Substitutions in an antibody Fv against a Flavobacteriales Fe2+/Zn2+ uptake regulation protein

Target sequence: MNAEALLKSHGLRKTAGRLAVLALFSKEGKALSHSELQDGVTENVDRVTLYRILESFEQKGILHKVPDDQVSVKYALCDHEHEVGEAHSDNHAHFKCRVCGDTVCLDDSEIPQIQVPKGYVVEGSLLLISGLCAKCA

Starting Fv, with heavy and light chains each numbered sequentially: VH: QVQLVESGPGLVQPSQSLSITCTVSGFSLSKHNIHWVRQSPGKGLEWLGVILVLDITYYNAAFISRLSITKDNSKSQVFFKMNSLQPNDTAVYYCDRRDVRLRYERYWGQGTLVTVSA VL: DVLMTQSPLSLPVSLGDQASISCRSSQTLLRSNGTNYLEWYLQKPGQSPKLLIYKASNRAYGVPDRFSGSGSGTDFTLKISRVEAEDLGVYYCFQNGLYPSTFGGGTKLEIK

Folding the sequences together gives this model.
Amino acid sequence: MNAEALLKSHGLRKTAGRLAVLALFSKEGKALSHSELQDGVTENVDRVTLYRILESFEQKGILHKVPDDQVSVKYALCDHEHEVGEAHSDNHAHFKCRVCGDTVCLDDSEIPQIQVPKGYVVEGSLLLISGLCAKCA
Amino acid sequence: QVQLVESGPGLVQPSQSLSITCTVSGFSLSKHNIHWVRQSPGKGLEWLGVILVLDITYYNAAFISRLSITKDNSKSQVFFKMNSLQPNDTAVYYCDRRDVRLRYERYWGQGTLVTVSA
Amino acid sequence: DVLMTQSPLSLPVSLGDQASISCRSSQTLLRSNGTNYLEWYLQKPGQSPKLLIYKASNRAYGVPDRFSGSGSGTDFTLKISRVEAEDLGVYYCFQNGLYPSTFGGGTKLEIK
Repeated sequence: MNAEALLKSHGLRKTAGRLAVLALFSKEGKALSHSELQDGVTENVDRVTLYRILESFEQKGILHKVPDDQVSVKYALCDHEHEVGEAHSDNHAHFKCRVCGDTVCLDDSEIPQIQVPKGYVVEGSLLLISGLCAKCA
Repeated sequence: QVQLVESGPGLVQPSQSLSITCTVSGFSLSKHNIHWVRQSPGKGLEWLGVILVLDITYYNAAFISRLSITKDNSKSQVFFKMNSLQPNDTAVYYCDRRDVRLRYERYWGQGTLVTVSA
Repeated sequence: DVLMTQSPLSLPVSLGDQASISCRSSQTLLRSNGTNYLEWYLQKPGQSPKLLIYKASNRAYGVPDRFSGSGSGTDFTLKISRVEAEDLGVYYCFQNGLYPSTFGGGTKLEIK
């Protein structure tokens, strides 16, 4: 799936700002904060427009918020191999390196099944694994 | 085991087009970016462009008018096309995968020599 | 575009010497997260380039500790503490902070 098709399938028109945000996530391969996005996008995207892009992408399921122990919110691209709009299909573990500070999706791992009491309905799971990445160890 | 193999024509006549296919194995093209780099005696390494996982492309400004990079994820192939070749386009052309996640590695093809006759 | 200027173009050394290679960028490579998007590569004759240093100062997998990278912003240095015969070849700096990404012109490390 290309960027234009991804945007269209989520009801969004192609704009230079939206493409620049998708390009930066594709380039970096990690979770990014607002400040990292503002600093790294190649188009002139003002701060307010960037917040609106991120909000719309999160609401549409293009991005998801990532668990982090920092004050600032980070985002990551959802997996494009699953059907559009399936928020539970993007429930995967994240790894945070305490030295370099990068947070990445562990796309090939699933959150372990945890038994819940009878009658409970699970609507999502979050797992953050912390440690040292291969390069910082 | 990650592998990239360039397949190109070897010899090209002036003003003709160059087509190179990069065939990849050991990973999914839908999850990795592919860069193109060439090396010539006069200029060393030159970055030519990239195709990102969402088919977003960026090109070196000197080549943008004549370079096109596309891919087919189901065939595990990336296609490099450059028009209007001249003798100074003679170089070894590489496709490569840059890994920035867990190990910060860069996996190169063996390169393919393209000679543009004088 | 970000211009990458390496010096020297040729660096003759004796085995066991320390070597120092400079790379200067026309724009800062430092991002707000404290990361410098600068890499160093070695290309030996007949081989593809190999990554030595990423993020200005981190050694890539399998790279000996005699290689070290330093610098920030626009000025970067690669040092080899004791040159060995296997270290000979052409060294390139590379920025990947802004597309189009750019290589430096190269520095040939060779025996006196």

All structures and binding outcomes here are computed predictions, not measurements.

Step 1. Heavy p.Leu54Gln replaces a CDR-H2 leucine that rests against target Ala3, Leu6 and Leu22 and makes a backbone-to-backbone hydrogen bond with Ala3. Status of the substitution: predicted affinity falls far below that of the parent, the starting design, which is kept. The variant has no reliably modelled binding position. A polar amide probably suits this nonpolar helical patch poorly.

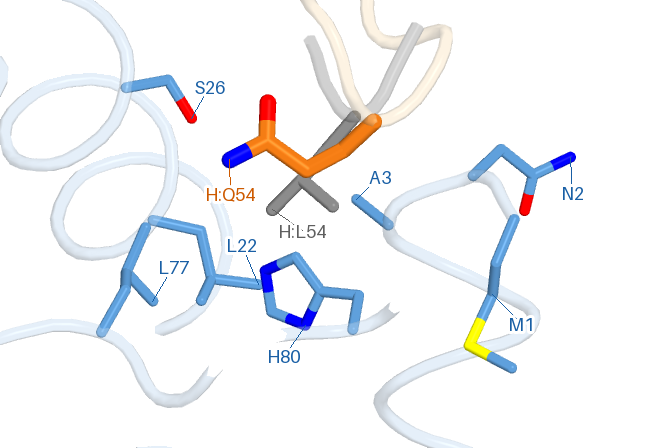
Heavy p.Leu54Gln overlaid on the parent's pose near target Ala3, Leu22 and Ser26, with the old side chain gray, the new one orange and target residues blue. These views use one predicted model apiece and draw its polar contacts as dashes; the text counts only contacts that most of the models share.

Step 2. Heavy p.Ser30Arg in CDR-H1 comes with light p.Gly97Leu and p.Tyr99Leu in CDR-L3. Heavy Ser30 hydrogen-bonds to target Glu81, while light Gly97 grazes target Lys27 and light Tyr99 lies against it. With these substitutions, the modelled hold on the target loosens, and the parent stays. Heavy Arg30 only brushes Glu81, light Leu97 only brushes Lys27, and light Leu99 makes no lasting contact. Heavy Lys31 gains a salt bridge to target Asp107, but light Asn33 and Tyr37 lose their hydrogen bonds to target Glu36 and Glu28. The weakened light-chain contacts may explain the result, though no substitution is isolated.

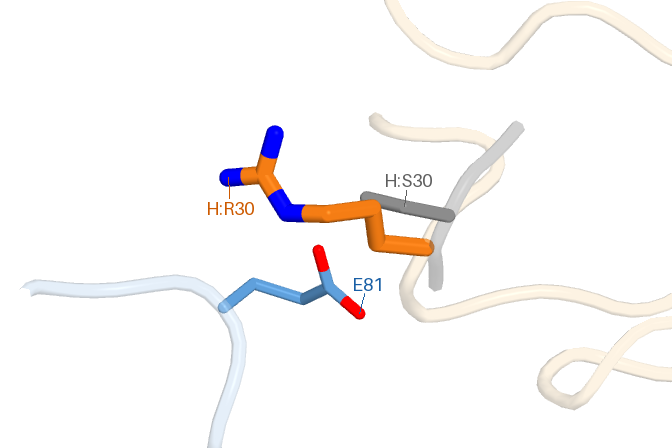
Heavy p.Ser30Arg beside target Glu81.

Step 3. Heavy p.Leu52Met and p.Ile56Val alter CDR-H2, and heavy p.Leu102Ala and p.Arg103Trp alter CDR-H3. Leu52 sits against target Ala23 and Ser26, and Ile56 against target Ala3, Leu22 and Ala23. Heavy Leu102 and Arg103 skim target Ala134 and Lys135, with Leu102 also near target Val104. With this set, the binder is expected to bind less tightly, so the parent stays. Its placement on the target is uncertain. Shortening two nonpolar side chains could leave gaps, but the four effects cannot be separated.

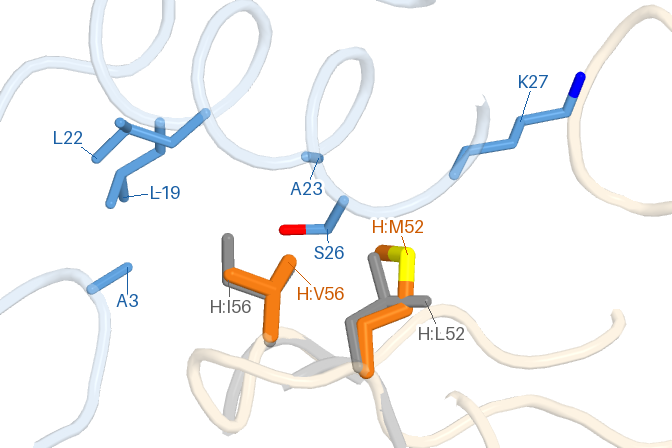
Heavy p.Leu52Met and p.Ile56Val near target Ala3, Leu22, Ala23 and Ser26.

Step 4. Light p.Tyr37Asp replaces a CDR-L1 tyrosine that leans on target Glu28 and hydrogen-bonds to it. Status of the substitution: predicted affinity improves, and the variant becomes the parent. Light Asp37 has no persistent target contact, and light Asn33 no longer nestles against target Glu36. These contact changes do not explain the gain.

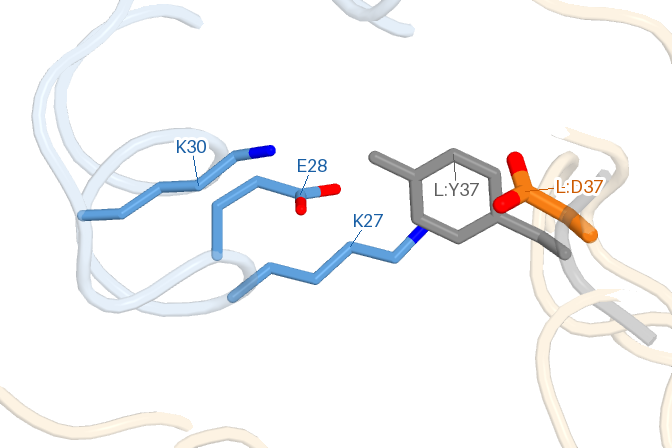
Light p.Tyr37Asp near target Lys27, Glu28 and Lys30.

Step 5. Heavy p.Asn33Lys and p.Arg101Phe are combined with light p.Ser32Asp and p.Asn96Lys. Heavy Asn33, in CDR-H1, hydrogen-bonds to the backbone of target Ser26, and heavy Arg101, in CDR-H3, grazes target Gly29, Val104, Cys105 and Lys135. The backbones of light Ser32 and Asn96 hydrogen-bond to target Asp39 and Lys27, respectively. With these substitutions, the predicted hold loosens greatly, and the parent is kept. No dependable complex emerges. Like charges are a possible cause, since an aspartate is introduced near Asp39 and a lysine near Lys27, but none of the changes is tested alone.

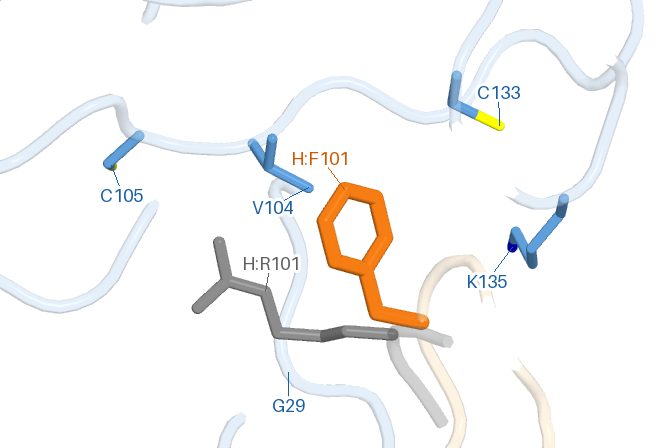
Heavy p.Arg101Phe overlaid on the parent's pose near target Gly29, Val104, Cys105 and Lys135.

Step 6. Heavy p.Ser30Arg is joined by light p.Ser32Ala, p.Asp37Tyr and p.Gly97Ile. In this parent, heavy Ser30 and light Asp37 lack stable contacts, while light Ser32 and Gly97 make backbone hydrogen bonds to target Asp39 and Lys27, respectively. With this set, the binder is expected to bind more tightly, and all four changes carry forward, undoing step 4. Light Ala32 keeps the backbone bond and also fits against Asp39, and light Tyr37 regains its contacts with target Glu28. Light Ile97 only skims Lys27, heavy Arg30 skims target Asp79, His80 and His82, and heavy Leu52 slips off target Ala23. Closer CDR-L1 packing may help, but the credit belongs to the group.

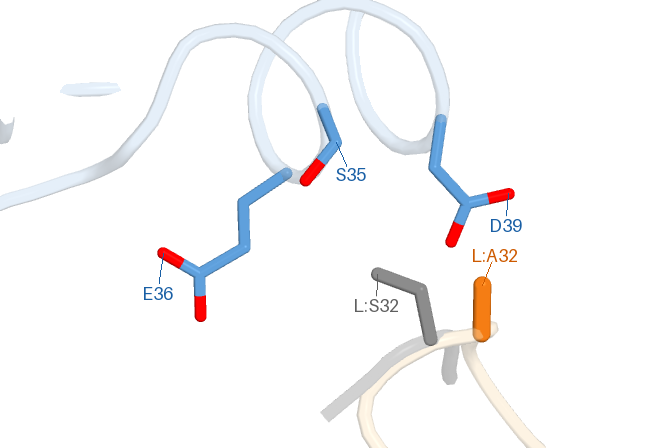
Light p.Ser32Ala near target Ser35, Glu36 and Asp39.

Step 7. Heavy p.Asp55Glu lengthens an acidic CDR-H2 side chain that lies against target Asn2. Status of the substitution: predicted affinity is about the same, and the parent is retained. Heavy Glu55 makes the same contact, suggesting that this spot near the target's N-terminus has room for the extra methylene but little use for it.

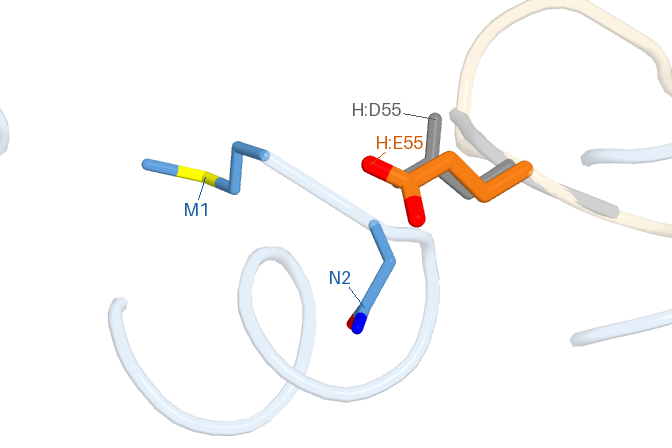
Heavy p.Asp55Glu beside target Met1 and Asn2.

Step 8. Heavy p.Val53Met in CDR-H2 accompanies heavy p.Arg98Leu and p.Leu102Phe in CDR-H3. Val53 rests on target Ser26 and hydrogen-bonds to it through its backbone, Arg98 has no regular target partner, and Leu102 rests on target Val104. With these substitutions, the modelled hold tightens, and the variant becomes the parent. Heavy Met53 and Phe102 preserve the old contacts, and Leu98 also stays clear of the target. Heavy Asn33 adds a hydrogen bond to Ser26, heavy Leu52 returns to target Ala23, and the heavy Val100 backbone bonds to target Lys135. Light Tyr54 leaves Lys135, and light Lys55 loses its salt bridge to target Asp102. The larger side chains at 53 and 102 may seat the heavy chain better, although individual contributions are unknown.

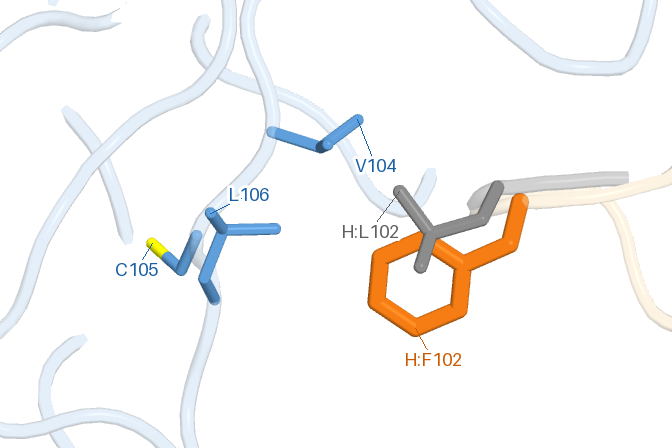
Heavy p.Leu102Phe near target Val104, Cys105 and Leu106.

Step 9. Heavy p.Asn33Tyr is paired with light p.Ala32Gln and p.Asn96Ser. Heavy Asn33 hydrogen-bonds to both the backbone and side chain of target Ser26. Light Ala32 fits against target Asp39 with a backbone hydrogen bond, and the light Asn96 backbone bonds to target Lys27. With this set, the binder is expected to bind far less tightly, and the parent stays. The variant cannot be placed with confidence. Larger residues may disrupt the close fit at Ser26 or Asp39. Step 5 changes these same three positions, so the sensitive one remains unidentified.

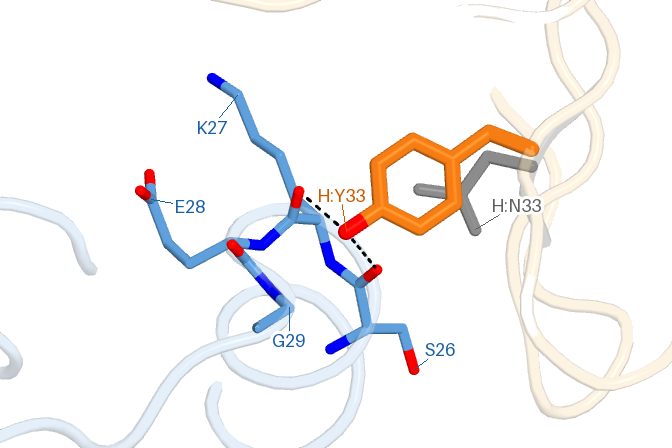
Heavy p.Asn33Tyr near target Ser26, Lys27, Glu28 and Gly29.

Step 10. Heavy p.Arg30Leu and p.Val100Asn come with light p.Arg31Asn. Heavy Arg30 now forms a salt bridge with target Asp79, and heavy Val100 contacts target Glu28 and bonds through its backbone to target Lys135. Light Arg31, in CDR-L1, lies along target Asp39 and hydrogen-bonds to its backbone. Status of the set: predicted affinity diminishes, and the parent is kept. Heavy Leu30 merely grazes target Met1 and Glu81, and light Asn31 grazes target Glu36 and Asp39. Heavy Asn100 bonds to the target Lys27 backbone, and heavy Phe102 gains contacts with target Cys97, Cys100 and Asp102. However, heavy Lys31 loses its salt bridge to target Asp108, and heavy Asn33 and Met53 lose hydrogen bonds to target Ser26. Removing arginines that face acidic residues plausibly outweighs the gains.

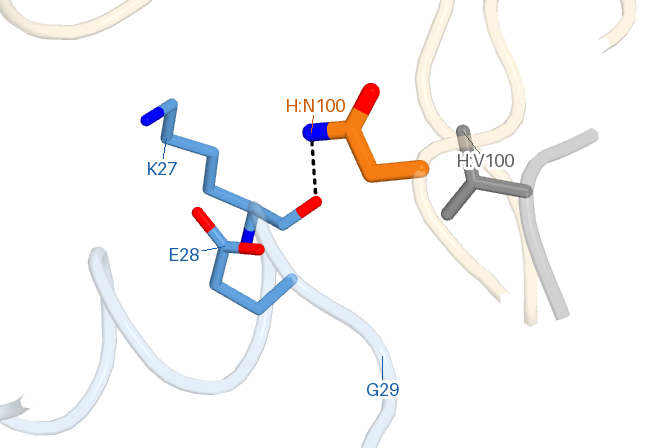
Heavy p.Val100Asn near target Lys27, Glu28 and Gly29.

Step 11. Heavy p.Leu52Met replaces the leucine lying against target Ala23 and Ser26. With this substitution, the predicted hold is essentially unchanged, and the parent stays. Heavy Met52 keeps both contacts and also reaches target Lys27. Either nonpolar side chain seems to fit, which hints that the other substitutions caused the decline in step 3, although that parent differed.

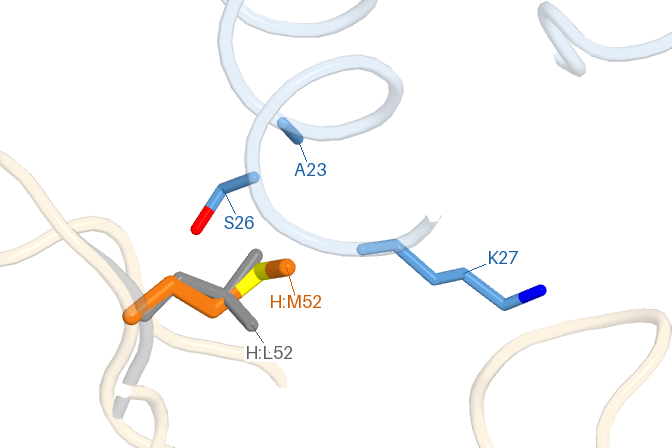
Heavy p.Leu52Met beside target Ala23, Ser26 and Lys27.

Step 12. Heavy p.Leu54Ser replaces the leucine that still contacts target Ala3, Leu6 and Leu22 and bonds to the Ala3 backbone. With this substitution, the binder is expected to bind much less tightly, so the parent remains. No trustworthy binding position is found. Small serine and longer glutamine fare similarly, suggesting that this patch needs nonpolar bulk.

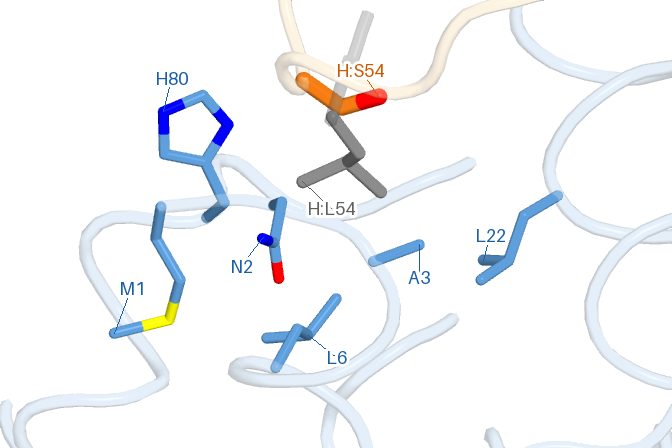
Heavy p.Leu54Ser overlaid on the parent's pose near target Ala3, Leu6 and Leu22.

Step 13. Heavy p.Asp55Asn accompanies light p.Asn33Arg and p.Ile97Val. Heavy Asp55 touches target Asn2, light Asn33 hydrogen-bonds to target Glu36, and light Ile97 brushes target Lys27. Status of the set: predicted affinity drops, and the parent is kept. Heavy Asn55 keeps its contact and light Val97 gains a backbone bond to Lys27. Light Arg33 lies against Glu36 but bonds to target Ser35 instead. Heavy Tyr104 and light Tyr54 meet target Lys135, while heavy Arg101 loses its backbone bond there and heavy Asn33 and Met53 lose bonds to target Ser26. A shift across the interface may be responsible, with no single cause evident.

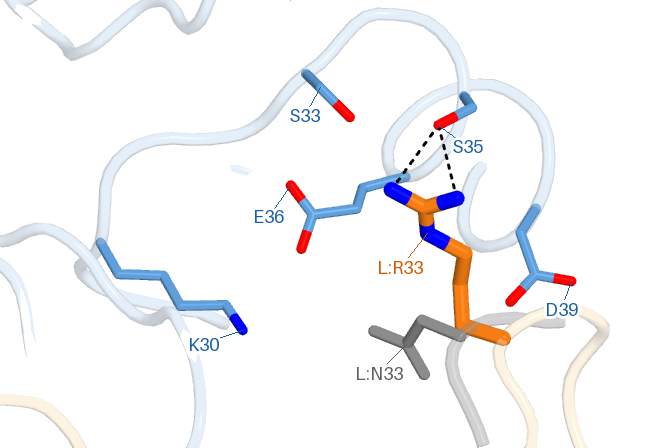
Light p.Asn33Arg near target Ser35, Glu36 and Asp39.

Step 14. Heavy p.Arg30Asp and p.Lys31Leu are combined with light p.Asn33Phe and p.Tyr37Ser. Heavy Arg30 forms a salt bridge with target Asp79, as heavy Lys31 does with target Asp107 and Asp108. Light Asn33 and Tyr37 hydrogen-bond to target Glu36 and Glu28, respectively. With these substitutions, the modelled hold loosens, and the parent stays. Heavy Asp30 only skims target His80, heavy Leu31 and light Ser37 have no consistent partners, and light Phe33 rests on target Ser35 and Glu36. The heavy-chain bonds lost in step 13 disappear again, and light Arg31 approaches the like charge of target Lys27. Losing positive charge opposite acidic target loops is a likely contributor.

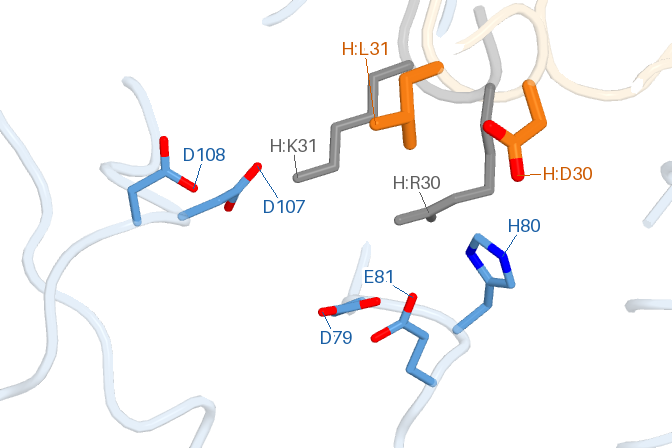
Heavy p.Arg30Asp and p.Lys31Leu near target Asp79, His80, Asp107 and Asp108.

Step 15. Light p.Arg31Gln replaces the arginine that lies along target Asp39 and bonds to its backbone. With this substitution, the binder is expected to bind less tightly, and the parent is kept. Light Gln31 makes only glancing contact with target Asp39 and Gly40. Light Ile97 gains a backbone bond to target Lys27, but the same heavy-chain bonds to target Ser26 and Lys135 are lost. Arginine's reach and charge probably steady the complex, consistent with the asparagine variant in step 10.

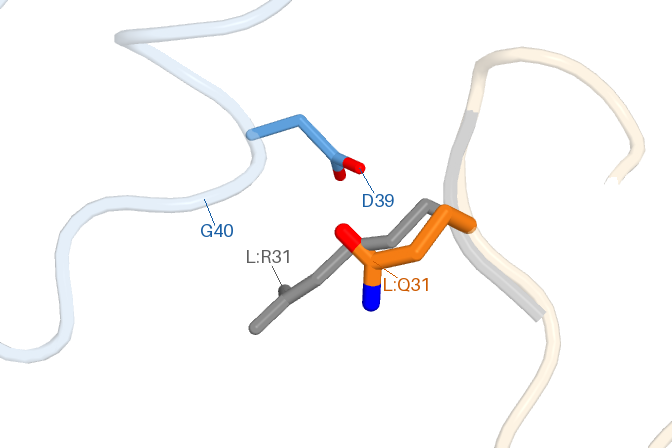
Light p.Arg31Gln beside target Asp39 and Gly40.

The best design comes from step 8. It carries heavy p.Ser30Arg, p.Val53Met, p.Arg98Leu and p.Leu102Phe, with light p.Ser32Ala and p.Gly97Ile. Its interface is confidently modelled, and its predicted binding is far better than that of the starting design.

Final sequence: VH: QVQLVESGPGLVQPSQSLSITCTVSGFSLRKHNIHWVRQSPGKGLEWLGVILMLDITYYNAAFISRLSITKDNSKSQVFFKMNSLQPNDTAVYYCDRLDVRFRYERYWGQGTLVTVSA VL: DVLMTQSPLSLPVSLGDQASISCRSSQTLLRANGTNYLEWYLQKPGQSPKLLIYKASNRAYGVPDRFSGSGSGTDFTLKISRVEAEDLGVYYCFQNILYPSTFGGGTKLEIK

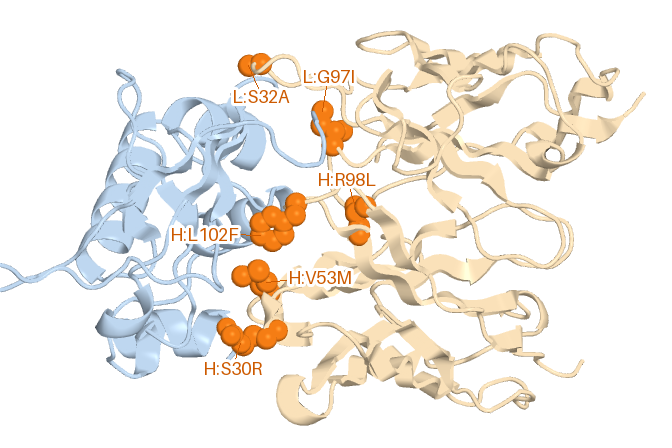
The whole final complex, with the target pale blue, the binder pale orange and side chains that differ from the start as orange spheres.

For this target, the predictions favor a nonpolar CDR-H2 against the helical patch of target Ala3, Leu6, Leu22 and Ala23. Heavy Leu54 is the clearest requirement, flanked by Ile56 and Tyr58, while heavy 52 accepts leucine or methionine and heavy 55 accepts aspartate or glutamate. Light Arg31 is favored at target Asp39. Evidence from grouped substitutions supports positive charges at heavy 30, 31 and 101, facing target Asp79, Asp107 and Asp108, and a large nonpolar residue at heavy 102 against target Val104. It also supports keeping heavy Asn33 at target Ser26, a small residue at light 32, light Asn33 at target Glu36 and light Asn96 at target Lys27. Light Tyr37 contacts target Glu28 but appears replaceable. The predictions argue against polar residues at heavy 54, neutral amides at light 31 and, less certainly, removing the CDR-H1 positive charges or changing heavy 33, light 32 and light 96 together.